# Editing a minibinder against an archaeal peptidyl-tRNA hydrolase

The starting design is a 67-residue minibinder that lays two helices against peptidyl-tRNA hydrolase from a Candidatus Bathyarchaeota archaeon. All structures and changes in binding described here are predictions, not measurements.

Target sequence: MTEHSECKYKMAIVIRQDLKMGKGKICAQVGHASVSASETARKERNSWWKRWIEEGQCKVVLKVSSEDELLKLESKARRLGLPTTMVRDRGLTQLRPNTLTCIAIGPGPIRTVDTITGQLRLL

Starting design: GSYLSRKEREELETELATLKELKPFLEEEYREYARDPNGGEDAAEVKAFIEETQARIEAIEEALANQ

Predicted structure:
Amino acid sequence: MTEHSECKYKMAIVIRQDLKMGKGKICAQVGHASVSASETARKERNSWWKRWIEEGQCKVVLKVSSEDELLKLESKARRLGLPTTMVRDRGLTQLRPNTLTCIAIGPGPIRTVDTITGQLRLL
Amino acid sequence: GSYLSRKEREELETELATLKELKPFLEEEYREYARDPNGGEDAAEVKAFIEETQARIEAIEEALANQ
Repeated sequence: MTEHSECKYKMAIVIRQDLKMGKGKICAQVGHASVSASETARKERNSWWKRWIEEGQCKVVLKVSSEDELLKLESKARRLGLPTTMVRDRGLTQLRPNTLTCIAIGPGPIRTVDTITGQLRLL
Repeated sequence: GSYLSRKEREELETELATLKELKPFLEEEYREYARDPNGGEDAAEVKAFIEETQARIEAIEEALANQ
């Protein structure tokens, strides 16, 4: 428990609240984001990924109200050297094909991630 | 860029501050891996991140100075 509160690295997953996704869909999208972002970080920032795995995969889930907000966050995160991952829905139910539903930022140093996401509200 | 809006300049200043804080964090990570007999590959990766971070800092400083 104490070690989780002492994480040096975290992943932030940012969901589009405006899409009004049901709980099951949100959970599936967060799952997709977590797996894809872990793989991205393993390839792009392997040392951060290793530390994040060792610390217990600290995560927060946050929300925004539009696709444009996600794209701006992604751009800012990339400029700071953070791995980013976009999750698009396949269009199976509820959403149009290729809808951007969420992004993941990190895993990366908490202070760097917080520069991007620290003012966002939790889901 | 020769001209930046106020918003664009403020964003660069925030980015610069964040990168200047990130650099010493990466330097400590480098030292930890460099001390580890099995850490050479990770040390090299972190060193590359330090170099990338410094290059970004210099690029931002140049952009801000041209205002």

The binder's first helix makes most of the contacts. Its Thr18, Leu19, Leu22, Phe25 and Leu26 cover a largely nonpolar stretch of the target that includes Leu80, Pro109, Tyr9 and Trp48. Its glutamates pair with the target's Arg51, Arg79 and Arg111. The second helix lies along the target's Arg45, Asn46, Ser47 and Lys50.

Each mutant is made from the incumbent, the best design so far, and compared with it. Edited residues always belong to the binder.

## 1. p.Thr18Gln/p.Phe49Asp

Thr18 sits against the target's Leu80, Thr112 and Thr115, hydrogen-bonding to the last, while Phe49 rests on target Arg45. The mutant ranks far worse. It has no reliable docked position, so its contacts cannot be read. Glutamine may be too long for the threonine's niche, and aspartate gives up a broad packing surface.

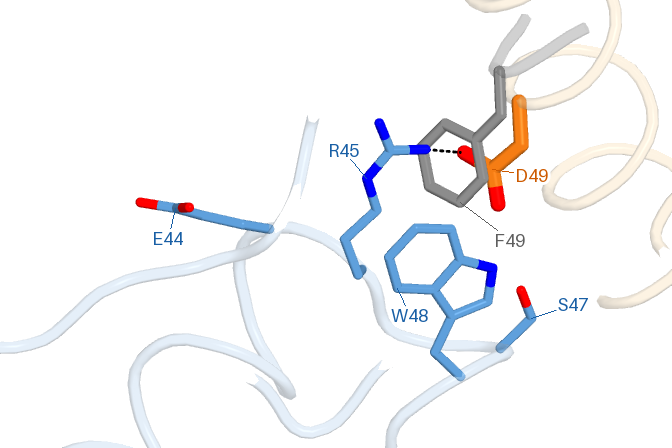
The p.Phe49Asp edit near target Arg45 and Trp48, with the old side chain gray, the new one orange and target residues blue. Throughout, dashed lines are the polar contacts of just the one model drawn; the text counts only contacts that most of the models share.

## 2. p.Glu29Arg/p.Tyr33Pro

Glu29 hydrogen-bonds to target Tyr9 and forms a salt bridge with Arg51; Tyr33 touches target Ser47 and hydrogen-bonds to the same arginine. This pair comes out far behind in the prediction, with no dependable pose. Arginine would face a like charge, and proline, lacking a backbone NH, may disrupt the helix.

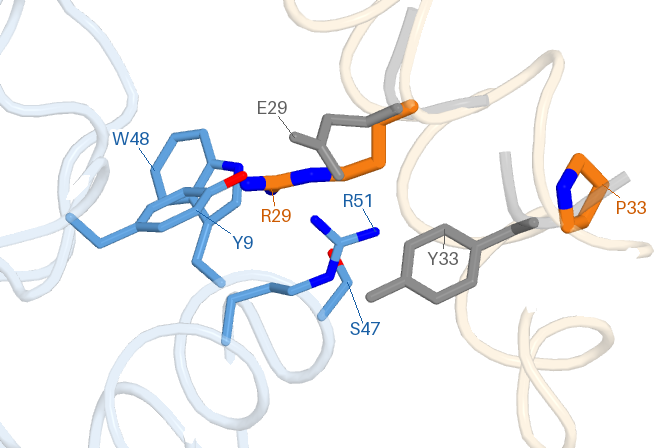
The p.Glu29Arg/p.Tyr33Pro edits, overlaid on the incumbent's pose, with target Tyr9, Ser47 and Arg51.

## 3. p.Glu21Gln/p.Glu45Trp

Glu21 pairs with target Arg111, and Glu45 hydrogen-bonds to the target backbone at Asn46 and Ser47. By the model, the mutant is much less likely to bind, and its placement is uncertain. Glutamine cannot form the salt bridge, and tryptophan cannot accept those hydrogen bonds; either loss could matter.

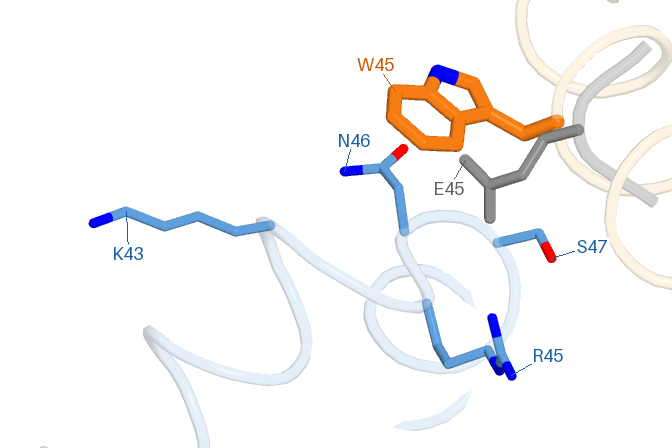
The p.Glu45Trp edit beside target Arg45, Asn46 and Ser47.

## 4. p.Glu15Lys/p.Arg56Ala

Glu15 lies against target Arg79 and Leu80, making a salt bridge with the arginine. Arg56 sits near a like charge, target Arg45. A much weaker binder is expected, and no trustworthy pose emerges. Repulsion between Lys15 and target Arg79 may outweigh any relief from removing Arg56.

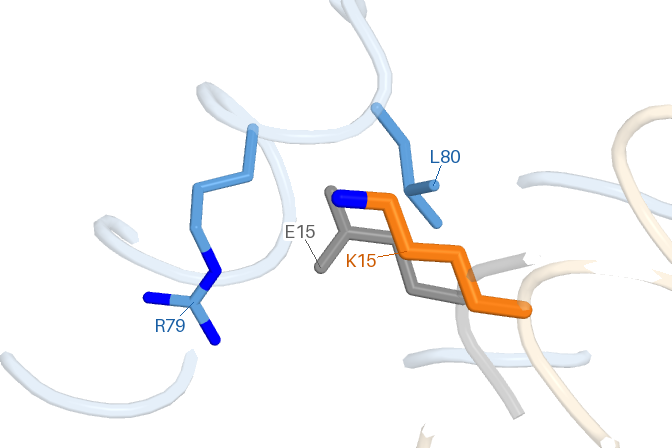
The p.Glu15Lys edit beside target Arg79 and Leu80.

## 5. p.Phe25Val/p.Phe49Gln

Phe25 covers the target's Tyr9 and Pro109, and Phe49 leans on its Arg45. Replacing both ranks far worse and leaves the binding geometry unresolved. Valine is short and glutamine is polar, so probably neither reproduces the flat face of an aromatic ring.

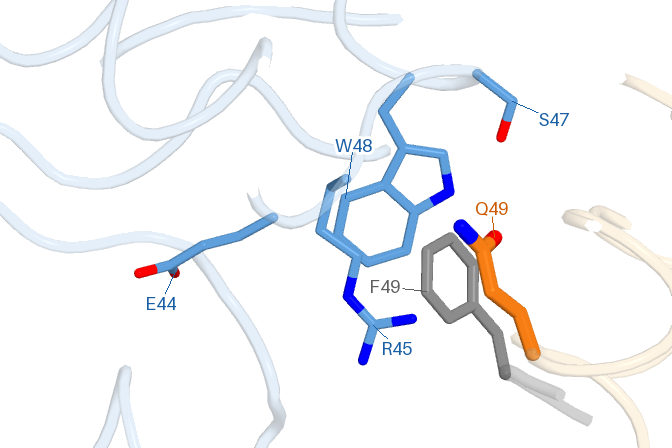
The p.Phe49Gln edit among target Glu44, Arg45, Ser47 and Trp48.

## 6. p.Glu11Arg/p.Glu21Lys

Glu11 only grazes target Lys76, whereas Glu21 forms the salt bridge with target Arg111. The prediction puts this mutant far behind and cannot place it with confidence. Both edits turn an acid into a base opposite a positive target residue, which suggests repulsion.

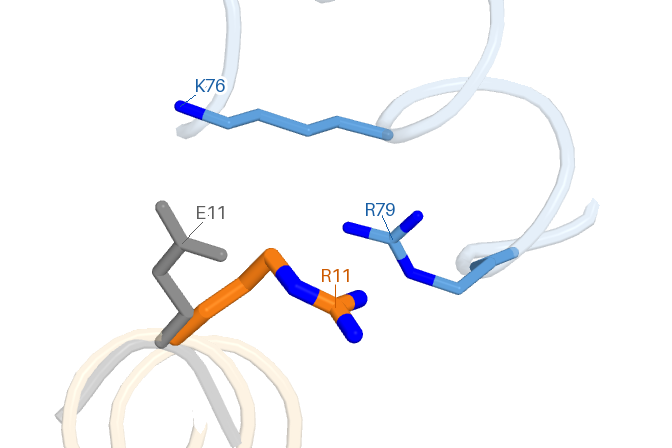
The p.Glu11Arg edit, overlaid on the incumbent's pose, with target Lys76 and Arg79.

## 7. p.Leu22His/p.Arg56His

Leu22 nestles against target Pro109, and Arg56 neighbors target Arg45. With histidine at both positions, binding is much less likely by the model, and the pose is unreliable. A polar ring plausibly fits poorly at the leucine's nonpolar site, though the second edit may contribute.

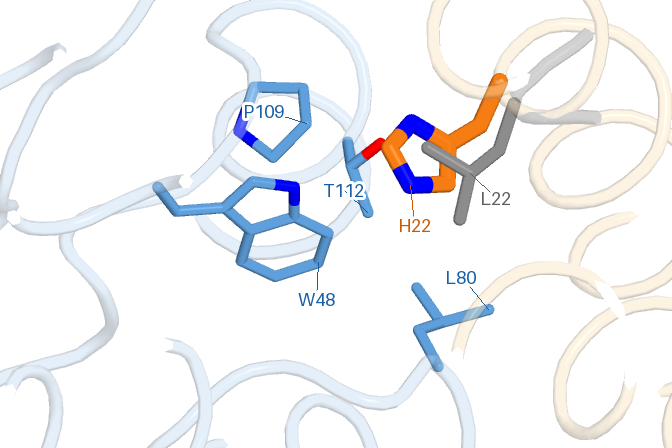
The p.Leu22His edit, overlaid on the incumbent's pose, with target Trp48, Leu80, Pro109 and Thr112.

## 8. p.Thr14Ile/p.Glu21Pro

Thr14 brushes target Thr115, and Glu21 pairs with target Arg111. The mutant ranks far worse, without a credible docked arrangement. Proline is the likelier cause, since it removes the charge and could kink the binder's main contact helix.

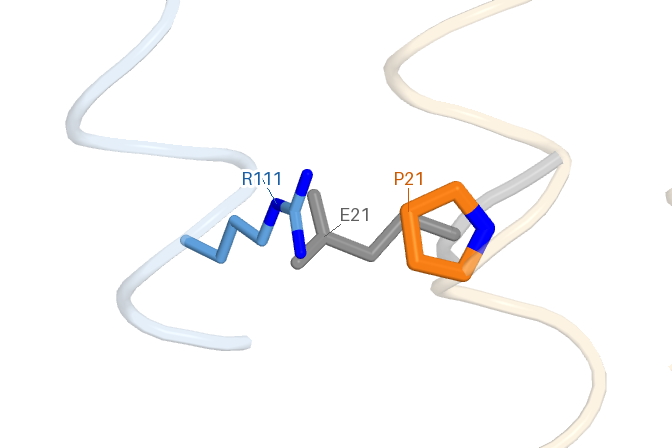
The p.Glu21Pro edit opposite target Arg111.

## 9. p.Phe49Trp/p.Arg56Val

Phe49 and Arg56 both face target Arg45, the first touching it and the second bringing a like charge close. This mutant is expected to be a weaker binder, though the drop is smaller than the earlier ones. Its pose is also uncertain. Tryptophan keeps an aromatic face but may be too bulky, and valine is a poor helix former.

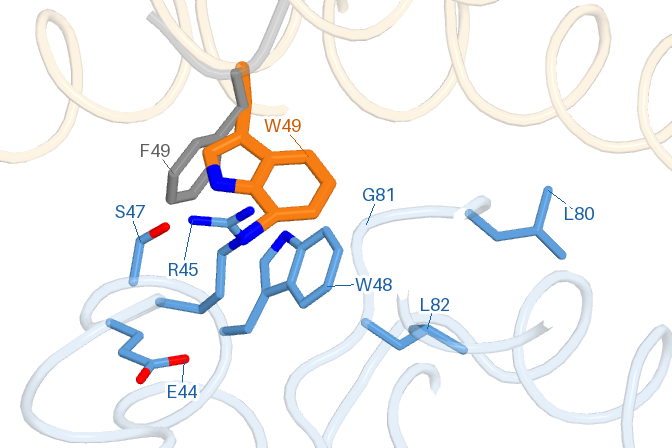
The p.Phe49Trp edit near target Arg45, Trp48 and Leu80.

## 10. p.Leu12Met/p.Ala59Gly

Neither Leu12, in the first helix, nor Ala59, in the second, keeps any consistent contact with the target. The mutant comes out far ahead in the prediction and becomes the incumbent, carrying both edits forward.

The new residues also stay clear of the target. Elsewhere, binder Glu11 gains a salt bridge with target Lys76, and binder Asp42 settles against target Ser47. The edits might adjust how the two helices sit together, but the contacts do not explain so large a gain, and neither edit can be credited alone.

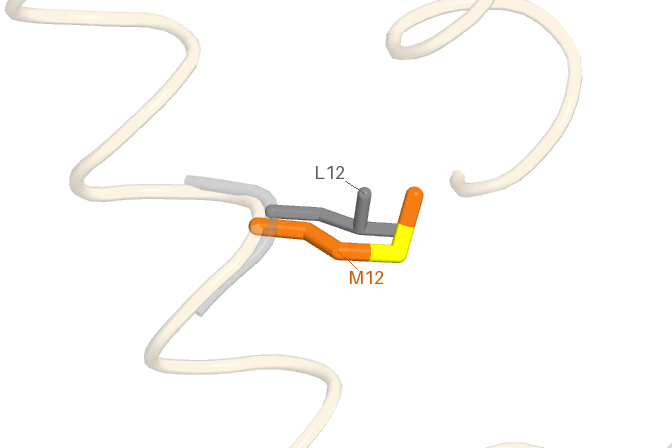
The p.Leu12Met edit, with no target residue near enough to draw.

## 11. p.Glu15Ile/p.Ala48Arg

Glu15 touches target Leu80 and pairs with Arg79, while Ala48 has no lasting target contact. This mutant ranks better, so both edits pass into the new incumbent.

Ile15 lies against the target's Lys76, Arg79 and Leu80. Arg48 makes no regular contact, and binder Glu32 loses a salt bridge with target Lys8. Lysine and arginine have long hydrocarbon stems, and packing against them may more than repay the lost charge pair at position 15. An indirect effect of Arg48 remains possible.

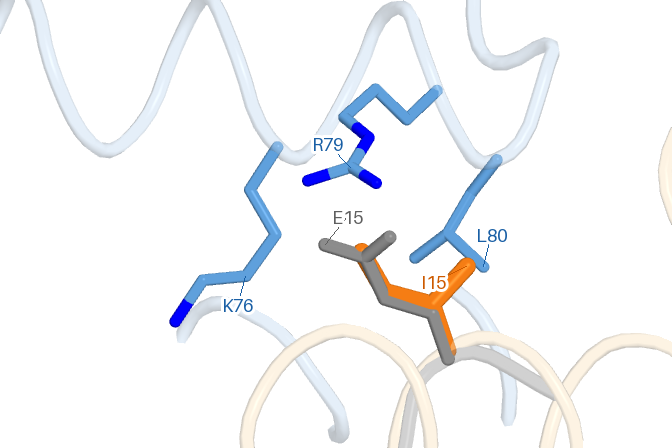
The p.Glu15Ile edit beside target Lys76, Arg79 and Leu80.

## 12. p.Glu21Asp/p.Glu41Ala

Glu21 holds its salt bridge with target Arg111, and Glu41 does not engage the target. The prediction is about level, and the incumbent stays. Asp21 keeps the salt bridge and Ala41 remains out of contact, suggesting that charge matters more than length at position 21.

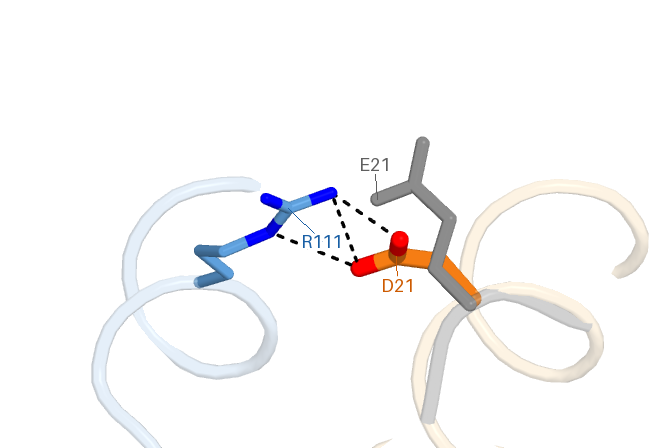
The p.Glu21Asp edit opposite target Arg111.

## 13. p.Tyr33Ile/p.Asp42Tyr

In the incumbent, Tyr33 and Asp42 both touch target Ser47, and Asp42 also pairs with target Lys50. By the model, the mutant is far less likely to bind.

The binder shifts position. Ile33 loses touch with the target, while Tyr42 meets target Arg51 and hydrogen-bonds to Glu54. Binder Leu22 picks up target Arg111, Thr112 and Thr115, but binder Thr18 loses its contact with Thr112 and its hydrogen bond to Thr115. The new contacts apparently do not compensate for the original seating.

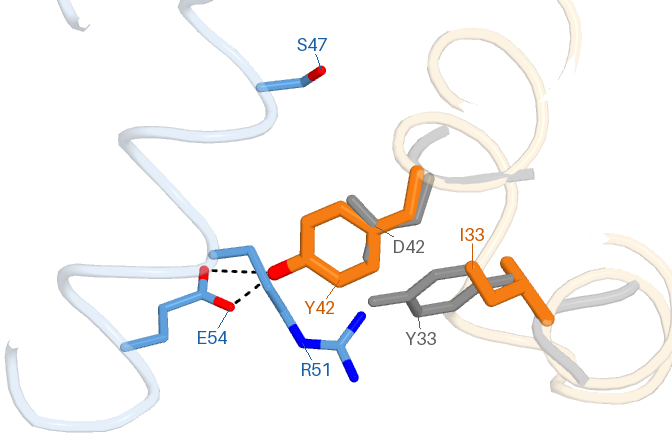
The p.Tyr33Ile/p.Asp42Tyr edits, with the old binder overlaid on the new pose, near target Ser47, Arg51 and Glu54.

## 14. p.Glu32Lys/p.Arg56Asp

Glu32 now only skims the target's Lys8 and Arg51, and Arg56 remains near its Arg45. The mutant ranks far worse and cannot be placed reliably. Aspartate might seem a good partner for that arginine, but any benefit is hidden, perhaps because Lys32 brings positive charge toward a basic patch.

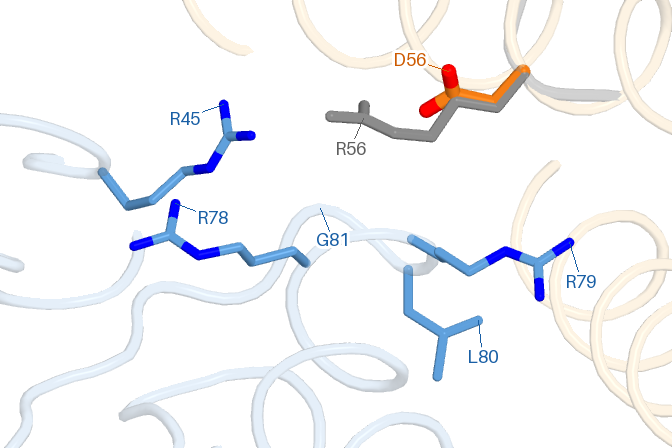
The p.Arg56Asp edit, overlaid on the incumbent's pose, with target Arg45, Arg78 and Arg79.

## 15. p.Glu21Ser/p.Phe25Leu

Glu21 pairs with target Arg111, and Phe25 spans target Lys8, Tyr9 and Pro109. The expectation is a much weaker binder. Ser21 hardly reaches Arg111, and Leu25 makes only glancing contact with Tyr9 and Pro109. As with valine earlier, a smaller nonpolar side chain seems a poor substitute for the ring, although the lost salt bridge could be equally responsible.

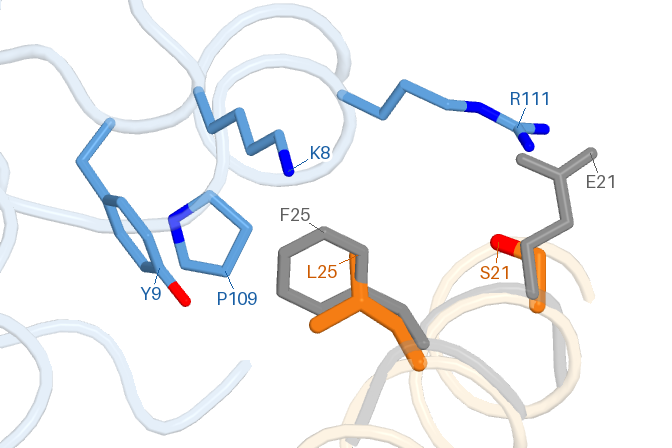
The p.Glu21Ser/p.Phe25Leu edits with target Lys8, Tyr9, Pro109 and Arg111.

## 16. p.Leu22Asn/p.Glu45Asp

Leu22 rests on target Pro109, and Glu45 hydrogen-bonds to the target backbone at Asn46 and Ser47. The pair falls far behind in the prediction. Asp45 keeps those bonds, while Asn22 trades Pro109 for a hydrogen bond to target Thr112. Binder Phe25 moves from target Tyr9 toward Arg111, and binder Thr18 leaves target Thr112. A polar residue at 22 probably unsettles the nonpolar center of the interface.

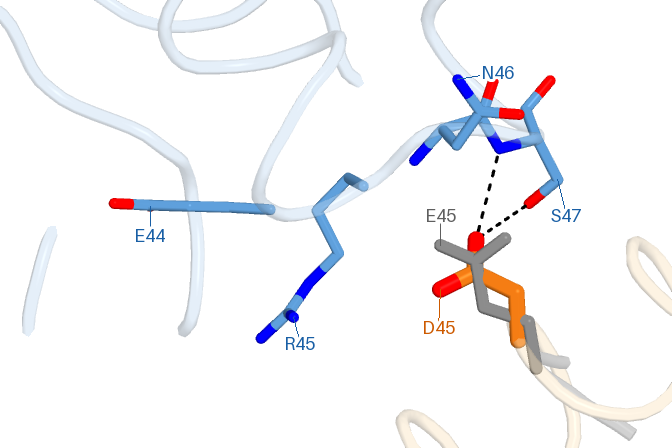
The p.Glu45Asp edit beside target Arg45, Asn46 and Ser47.

## 17. p.Leu26Asp/p.Glu45Asp

Leu26 lies against target Trp48, and Glu45 grips the target backbone at Asn46 and Ser47. This mutant ranks far worse. Asp26 hydrogen-bonds to Trp48, which binder Leu22 now also touches, but Asp45 only grazes Asn46, and binder Glu52 loses its salt bridge with target Arg45. Stripping water from a charge at position 26 is probably costly, and the shorter acid at 45 may hold less dependably.

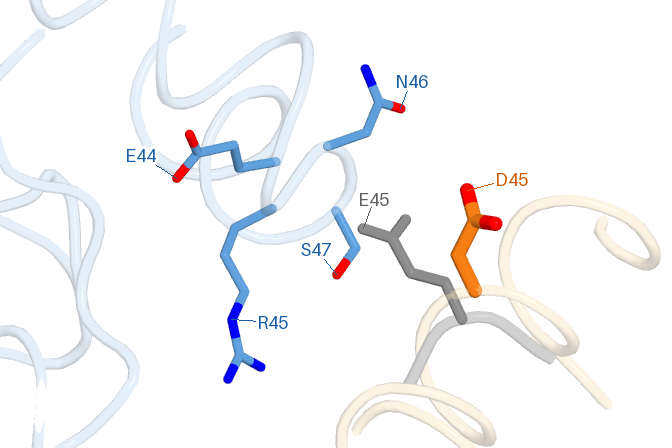
The p.Glu45Asp edit among target Glu44, Arg45, Asn46 and Ser47.

## 18. p.Ile15Glu/p.Glu45Gln

Ile15 contacts target Lys76, Arg79 and Leu80, while Glu45 binds the target backbone at Asn46 and Ser47. By the model, the mutant is less likely to bind. Gln45 preserves the backbone hydrogen bonds. Glu15 regains its salt bridge with Arg79, but neither it nor binder Glu11 rests against target Lys76. This fits a preference for isoleucine at 15, though the lost charge at 45 may also count.

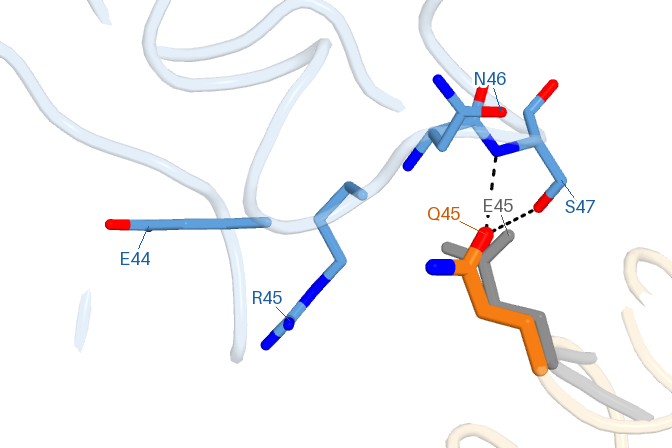
The p.Glu45Gln edit beside target Arg45, Asn46 and Ser47.

## 19. p.Glu21Lys/p.Arg56Ala

Glu21 faces the opposite charge of target Arg111, and Arg56 the like charge of target Arg45. The mutant comes out far behind in the prediction. Neither new residue keeps a target contact. Losing the acid at 21 is a plausible cause, as in earlier mutants, but Arg56 is never edited alone and may have a role of its own.

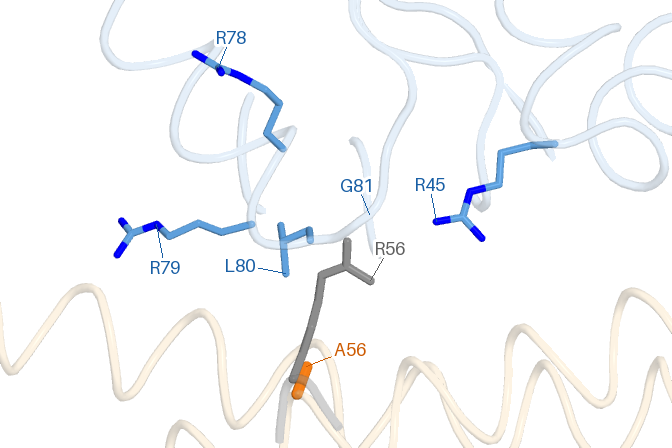
The p.Arg56Ala edit near target Arg45, Arg78 and Arg79.

## What the target wants from a binder

The best design is mutant 11, which carries p.Leu12Met/p.Glu15Ile/p.Ala48Arg/p.Ala59Gly. It ranks far better than the start, and its interface is predicted with confidence.

Final design: GSYLSRKEREEMETILATLKELKPFLEEEYREYARDPNGGEDAAEVKRFIEETQARIEGIEEALANQ

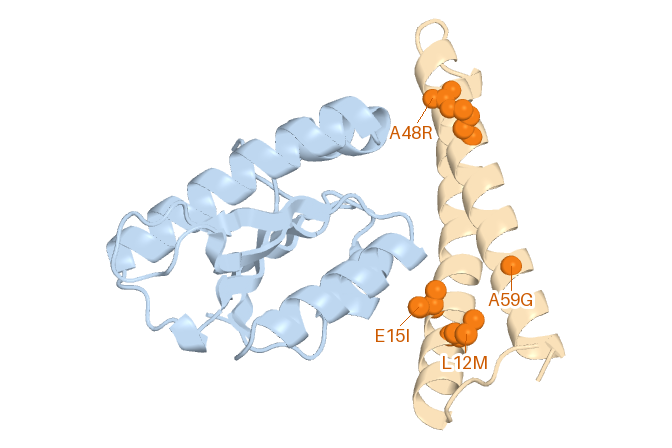
The final complex, with the target pale blue, the binder pale orange and side chains that differ from the start as orange spheres.

Because every edit comes paired with another, preferences at single positions are inferences. The predictions favor a largely nonpolar stripe on the binder's first helix. Ile15, Thr18 and Leu19 gather around target Leu80, with the threonine also hydrogen-bonding to target Thr115. Binder Leu22 and Phe25 cover target Pro109, and binder Leu26 meets target Trp48. On the second helix, phenylalanine at 49 suits the target's Arg45 and Trp48.

Around this stripe, the predictions favor acids opposite the target's basic residues: binder Glu11 with Arg79, glutamate or aspartate at 21 with Arg111, Glu29 with Lys8 and Arg51, Asp42 with Lys50, and Glu52 with Arg45. Binder Glu45 holds the target backbone at Asn46 and Ser47, and binder Tyr33 rests on Ser47. Positions away from the interface also deserve attention, since the largest predicted gain comes from the pair at 12 and 59.

The predictions disfavor new positive charges facing this basic surface, prolines in the first helix, polar residues at binder positions 22, 26 or 49, and smaller side chains at 25. They also give no support to replacing binder Arg56, despite its like-charged neighbor on the target.